# Mutating a nanobody against a bacterial DUF2190 family protein

Target, a bacterial DUF2190 family protein: MAYEYDGDVIQYTPATGVAAGEAVVVGSIVGVASRPIAANELGNLNVEGIFSITAPAGVIAQGSKVYLYQGQAVTGSTGTAMGFAAKAKASGDATVSVLLVPGA

Starting nanobody, numbered sequentially along its chain: QVQLVESGGGLVRTGGSLRLSCAASGSTAGIVITKWYRQAPGLQREWIATIYISGMTRYASSVEGRFTGSRENEETVYLYLNNLEPEDTAVYYCEVFTVLRDRNYWGQGTQVTVSS

The predicted pose of the binder on its target:
């Protein structure tokens, strides 16, 4: 399988292991690992696309700017900007669909 | 609906420069990602650059260092093509992504021709 050339992935060498589906802060952006990345090994993080990210209780309207803070997608300006809610999140939903936009 | 018009293509000599423009109109609120592609005759469309709403950019290795993308405003993105070579000859397209529609919009392309 050839590499993806759409510019939606960055390379990343984590100091500790990264689980599949985990959102990771790299500088001023957030990436999501599609596969586990072992500590100190080169892996890939997705920086575009829509991912289901753990979120605290509460409503998030579609299109809201979201930040990664302590492993959760939150509104407000605390944490690292990760993108926008791709769908509305109901108060009881445990996750929010996030459209990743680097530096959002 | 978003409509896109690429412009700024033309005929240049090897080593020359051009500035391409991706102009969006219509419901342009919510455009968060703009991408540039090119397609030479008989080849598949090739991704070359991405410009995010934040101003952050990413490039294909084939053009990195020679091409620079920048966002002018909510409606207009530029792609500066420098040190052009004959292999850069192609129709150049832009594509935008919006947060609210999860749909991609494409322009009709602008021709770049690089002569030796």

All structures and binding outcomes here were predicted from models of the complex, not measured.

Step 1. Mutating valine 99 to phenylalanine in the binder's CDR3 made predicted affinity far lower. Valine had rested against target Phe84 and Leu99, whereas the variant could not be placed reliably, perhaps because the ring did not fit this arrangement. The starting design remained the baseline.

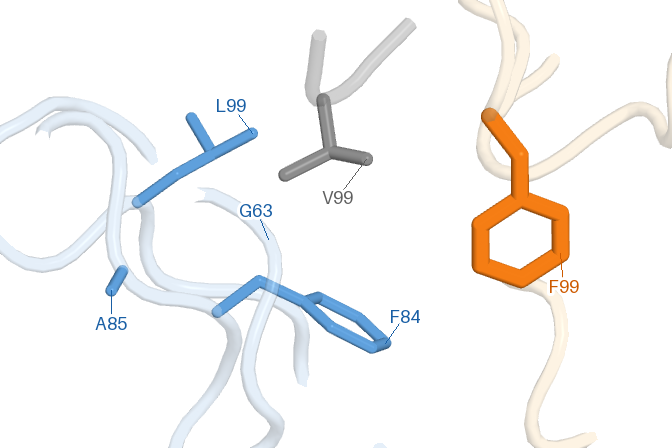
Valine 99 to phenylalanine, overlaid on the earlier pose near target Gly63, Phe84, Ala85 and Leu99, with the old side chain gray, the new one orange and target residues blue. Throughout, dashed lines are the polar contacts of just the one model drawn; the description keeps to bonds found in a majority of the models.

Step 2. Serine 54 to lysine in CDR2, together with arginine 101 to isoleucine in CDR3, raised predicted affinity, and both entered the baseline. Position 54 lost its hydrogen bond to the backbone of target Pro102 and brought a like charge near target Lys65. Binder Ile101 packed against target Ile50 and Leu99, where arginine had made no lasting contact. This hydrophobic gain may have outweighed the costs, but neither mutation was tested alone.

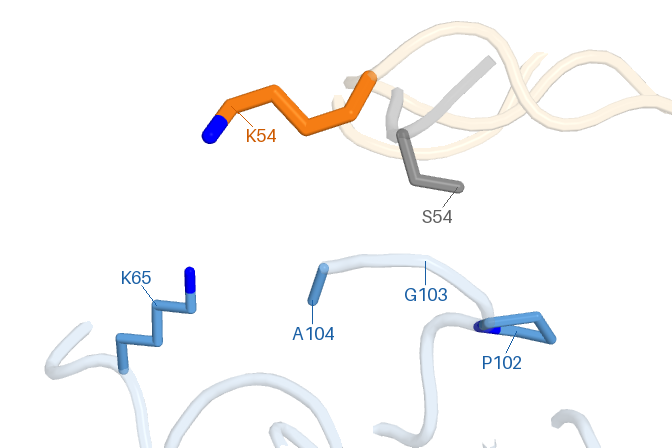
Serine 54 to lysine, with target Lys65, Pro102, Gly103 and Ala104.

Step 3. With isoleucine 33 to arginine in CDR1, predicted affinity was higher, and the mutation was kept. Isoleucine had packed against target Val101, while arginine only grazed target Glu48. The benefit may have been indirect: binder Tyr37 gained a hydrogen bond to target Asp6, and binder Val32 and Phe97 reached target Leu99, although binder Val99 lost some packing.

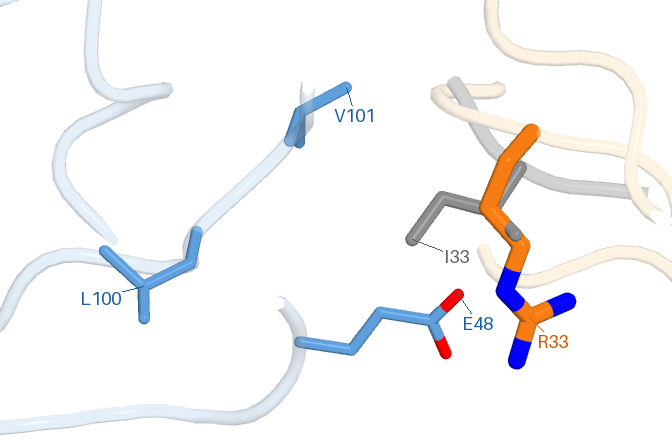
Isoleucine 33 to arginine, with target Glu48, Leu100 and Val101.

Step 4. Valine 99 to phenylalanine, tried on the current baseline, gave higher predicted affinity and was carried forward. Valine had by now touched only target Leu99; the ring kept that contact and added target Gly63, Ala85 and Ala86. The contrast with step 1 suggested that the intervening mutations had let this nonpolar patch accommodate a larger side chain.

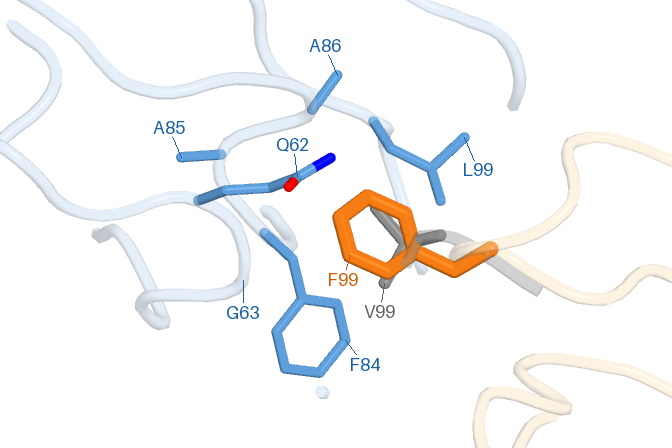
Valine 99 to phenylalanine, with target Gln62, Gly63, Phe84, Ala85, Ala86 and Leu99.

Step 5. Changing tyrosine 52 to glutamine in CDR2 sharply lowered predicted affinity, so tyrosine stayed. It had hydrogen-bonded to target Glu48 and lain against that residue, Val101 and Pro102. The variant had no dependable binding pose. Glutamine can form hydrogen bonds, but probably could not replace the ring's broad packing surface.

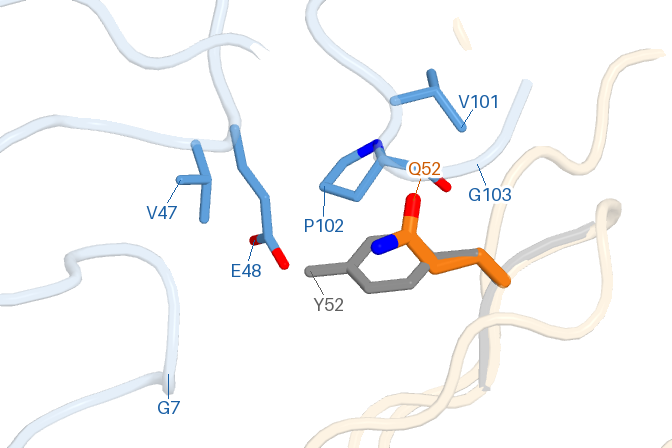
Tyrosine 52 to glutamine, overlaid on the earlier pose near target Glu48, Val101 and Pro102.

Step 6. After arginine 58 to tyrosine in CDR2, predicted affinity was much lower, and the baseline stood. Arginine had hydrogen-bonded to the target backbone at Gly7 and Val9, a bridge that a single hydroxyl would probably struggle to reproduce. The variant's placement on the target was uncertain.

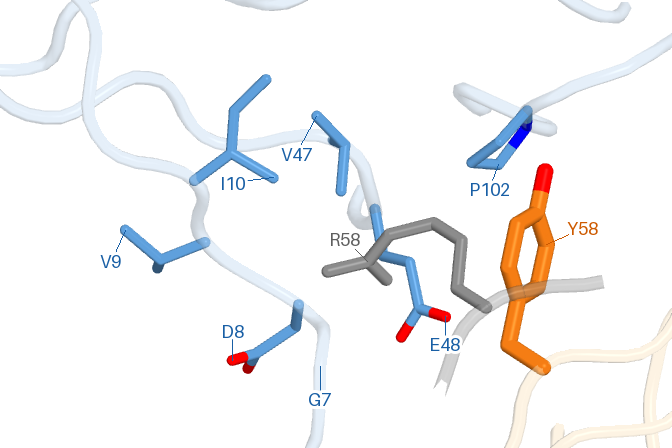
Arginine 58 to tyrosine, with target Gly7, Asp8, Val9 and Ile10.

Step 7. Threonine 50 to valine and tyrosine 52 to phenylalanine, paired in CDR2, gave far lower predicted affinity and were dropped. Each removed a hydroxyl from a residue near target Glu48, which threonine had brushed and tyrosine had hydrogen-bonded. Losing polar partners for that carboxylate was a plausible cause, but no reliable pose emerged and the two effects could not be separated.

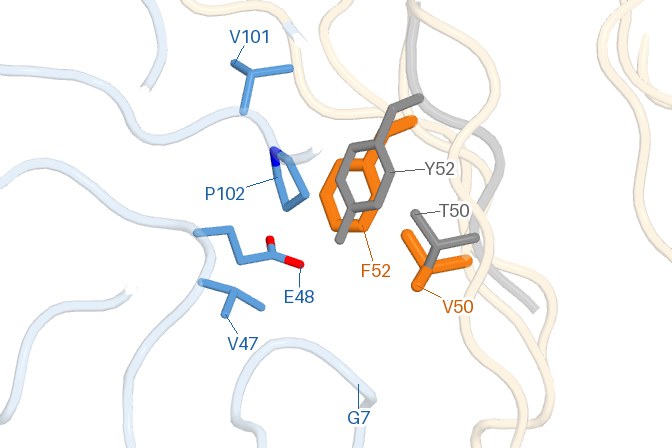
Threonine 50 to valine and tyrosine 52 to phenylalanine, with target Gly7, Val47, Glu48, Val101 and Pro102.

Step 8. Lysine 35 to serine in CDR1 lowered predicted affinity greatly, and lysine was retained. Its amine had formed a salt bridge with target Glu48 and a hydrogen bond to the backbone of target Asp6. Short, neutral serine presumably could replace neither, and the model found no convincing way to seat the variant.

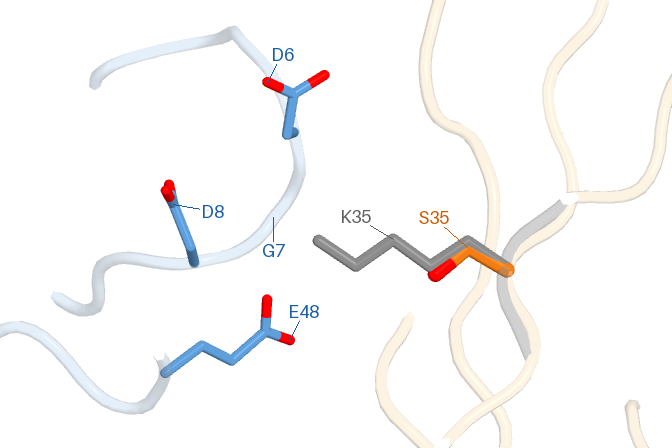
Lysine 35 to serine, overlaid on the earlier pose near target Asp6, Gly7, Asp8 and Glu48.

Step 9. For valine 32 to phenylalanine in CDR1, predicted affinity came out far lower, leaving the baseline unchanged. Both side chains packed against target Leu99 and Val101, so the contacts did not explain the drop. The ring may have added bulk where there was little room.

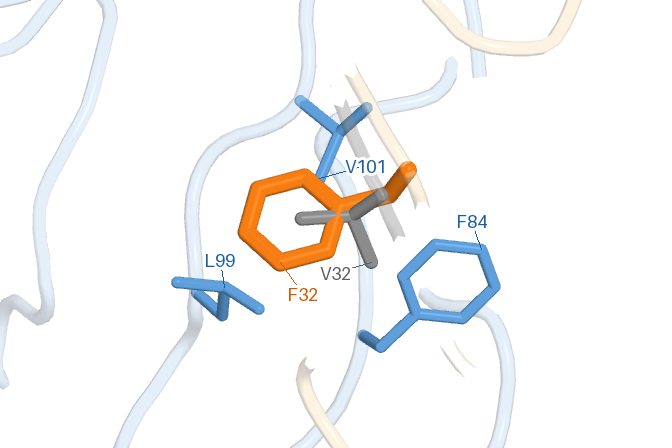
Valine 32 to phenylalanine, with target Phe84, Leu99 and Val101.

Step 10. Threonine 98 to aspartate in CDR3 yielded higher predicted affinity and joined the baseline. Neither residue touched the target consistently. However, binder Val32 and Phe99 now packed against target Phe84, and binder Leu100 gained a backbone hydrogen bond to target Gln62. Aspartate may have acted by adjusting how the loop sat.

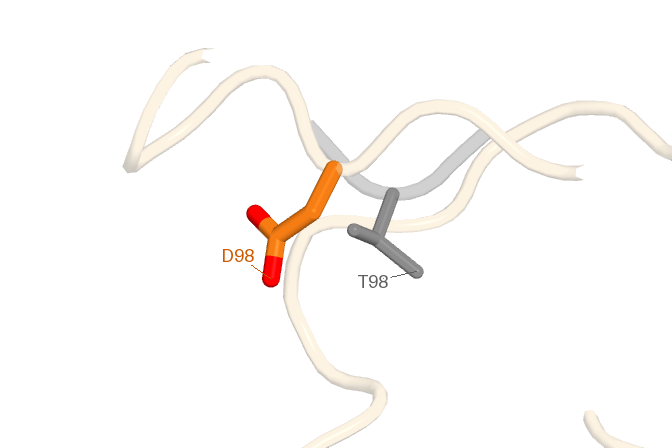
Threonine 98 to aspartate, with no target residue close enough to be drawn.

Step 11. Combining lysine 54 to asparagine in CDR2 with phenylalanine 99 to glycine in CDR3 left predicted affinity much lower, and neither was kept. Lysine had by then settled against target Ala104, and phenylalanine had covered target Gly63, Phe84, Ala86 and Leu99. The variant lacked a trustworthy pose. Removing the ring and loosening the loop seemed a likely cause, though asparagine could have contributed.

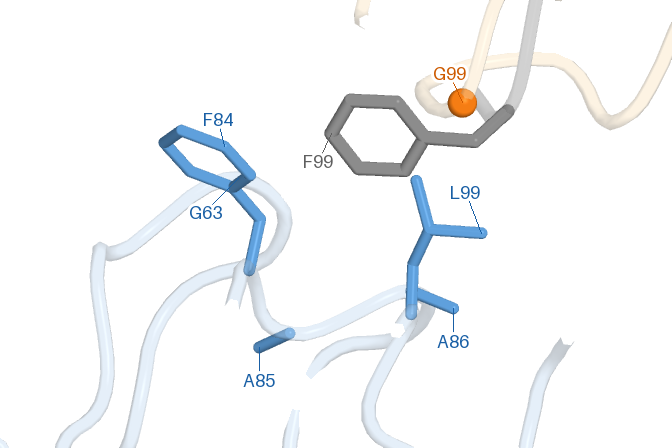
Phenylalanine 99 to glycine, overlaid on the earlier pose near target Gly63, Phe84, Ala85, Ala86 and Leu99.

Step 12. Mutating arginine 58 to tryptophan lowered predicted affinity, so the baseline held. The indole packed against target Ile10, Ile29, Val47 and Pro102, but the hydrogen bonds to target Gly7 and Val9 were gone. The new hydrophobic contact apparently did not repay their loss.

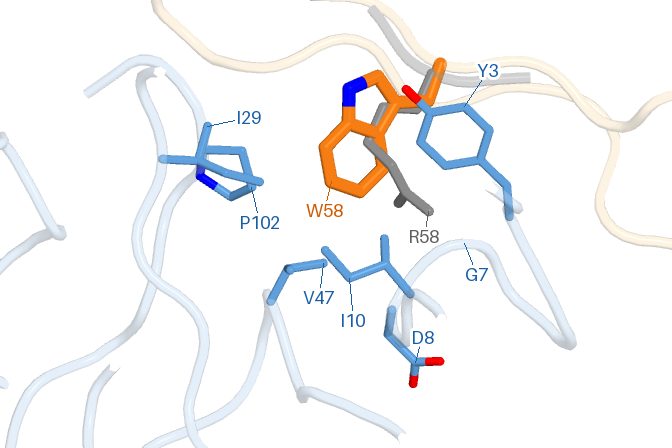
Arginine 58 to tryptophan, with target Gly7, Ile10, Ile29, Val47 and Pro102.

Step 13. With arginine 58 to phenylalanine, predicted affinity was also lower, and arginine stayed. The ring leaned on target Tyr3 and Pro102 but had no donor for the backbone at Gly7 and Val9, again suggesting that hydrogen bonding mattered more here than packing.

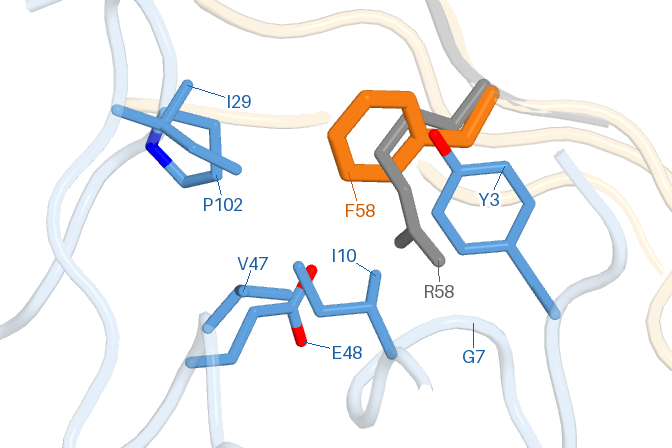
Arginine 58 to phenylalanine, with target Tyr3, Gly7, Ile10 and Pro102.

Step 14. Arginine 33 to lysine in CDR1 resulted in lower predicted affinity and was set aside. Lysine packed against target Glu48 and formed a salt bridge with it, where arginine had hardly made contact. Meanwhile, binder Phe97 lost its packing on target Leu99. That loss may have mattered, since the local contacts alone would have suggested an improvement.

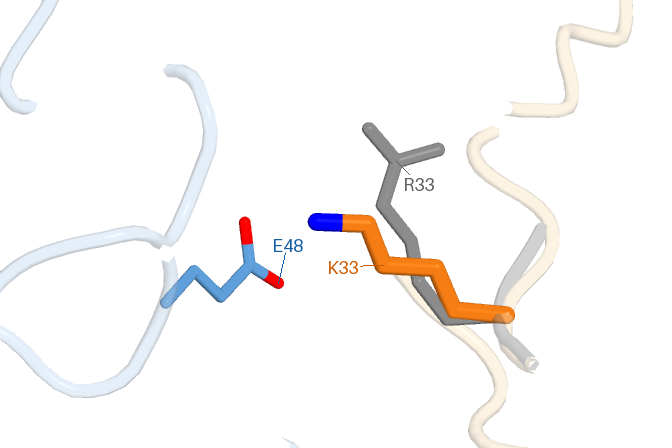
Arginine 33 to lysine, with target Glu48.

Step 15. Threonine 50 to histidine plus arginine 58 to histidine made predicted affinity far lower, and both were discarded. Binder His50 packed against target Gly7 and hydrogen-bonded to target Glu48, which threonine had only skimmed, but binder His58 made no persistent contact. Losing arginine's backbone bonds fitted the earlier results at position 58, although a cost from His50 could not be excluded.

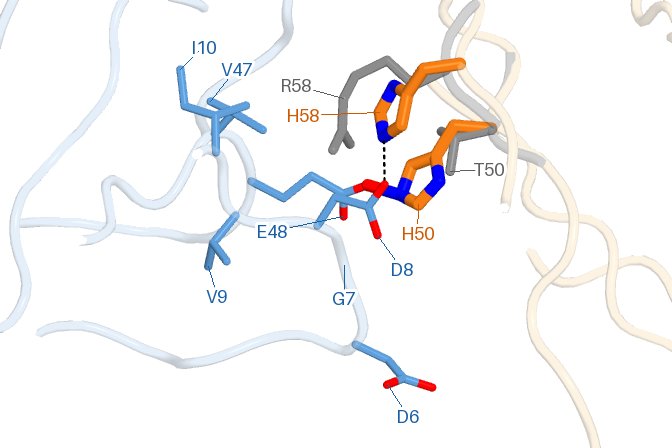
Threonine 50 to histidine and arginine 58 to histidine, with target Gly7, Asp8, Val9 and Glu48.

Step 16. Tyrosine 52 to tryptophan gave lower predicted affinity than the baseline and was not adopted. Tryptophan preserved the packing on target Glu48, Val101 and Pro102, and binder Lys54 gained contact with target Gly103, but the hydrogen bond to Glu48 disappeared. Together with the steeper drop for glutamine, this suggested that both tyrosine's ring and its hydroxyl counted.

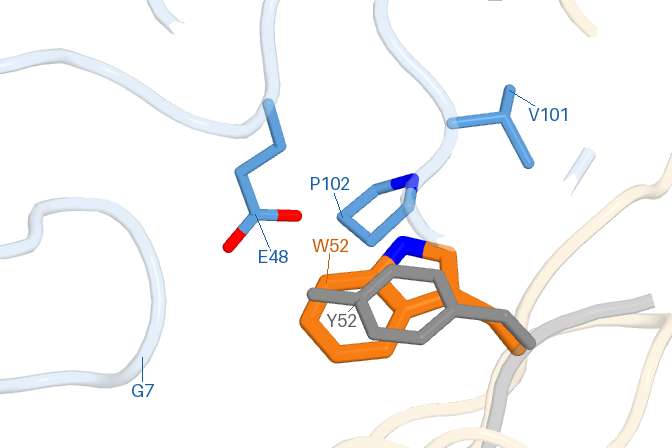
Tyrosine 52 to tryptophan, with target Gly7, Glu48, Val101 and Pro102.

The best design was the baseline from step 10, with a confidently modeled interface and far higher predicted affinity than the start. It carried isoleucine 33 to arginine, serine 54 to lysine, threonine 98 to aspartate, valine 99 to phenylalanine and arginine 101 to isoleucine.

Final nanobody: QVQLVESGGGLVRTGGSLRLSCAASGSTAGIVRTKWYRQAPGLQREWIATIYIKGMTRYASSVEGRFTGSRENEETVYLYLNNLEPEDTAVYYCEVFDFLIDRNYWGQGTQVTVSS

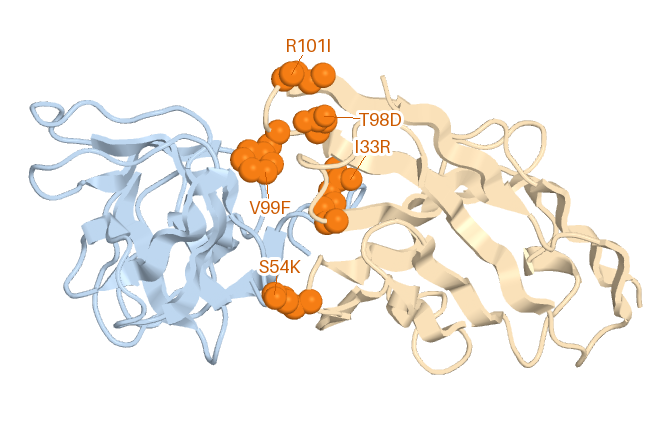
The whole final complex, with the target pale blue, the binder pale orange and the side chains that differ from the start as orange spheres.

Against this target, the predictions favored specific polar partners for Glu48 and the stretch from Asp6 to Val9. On the binder, these were a long, positive side chain at Lys35, a ring bearing a hydroxyl at Tyr52, and a guanidinium group at Arg58 to bond with the target backbone. Framework Tyr37 and Trp47 supported them around target Asp6, while binder Met56 covered target Ile29, Pro102 and Gly103.

For the hydrophobic surface around target Phe84, Leu99 and Val101, the predictions favored a compact valine at binder position 32 and aromatic rings at 97 and 99, the latter only after other mutations were in place. They also favored binder Arg33 and Asp98, despite little or no direct contact. They disfavored enlarging binder Val32, shortening Lys35, swapping Arg33 for lysine, or replacing Tyr52 or Arg58, even when the replacement offered new packing.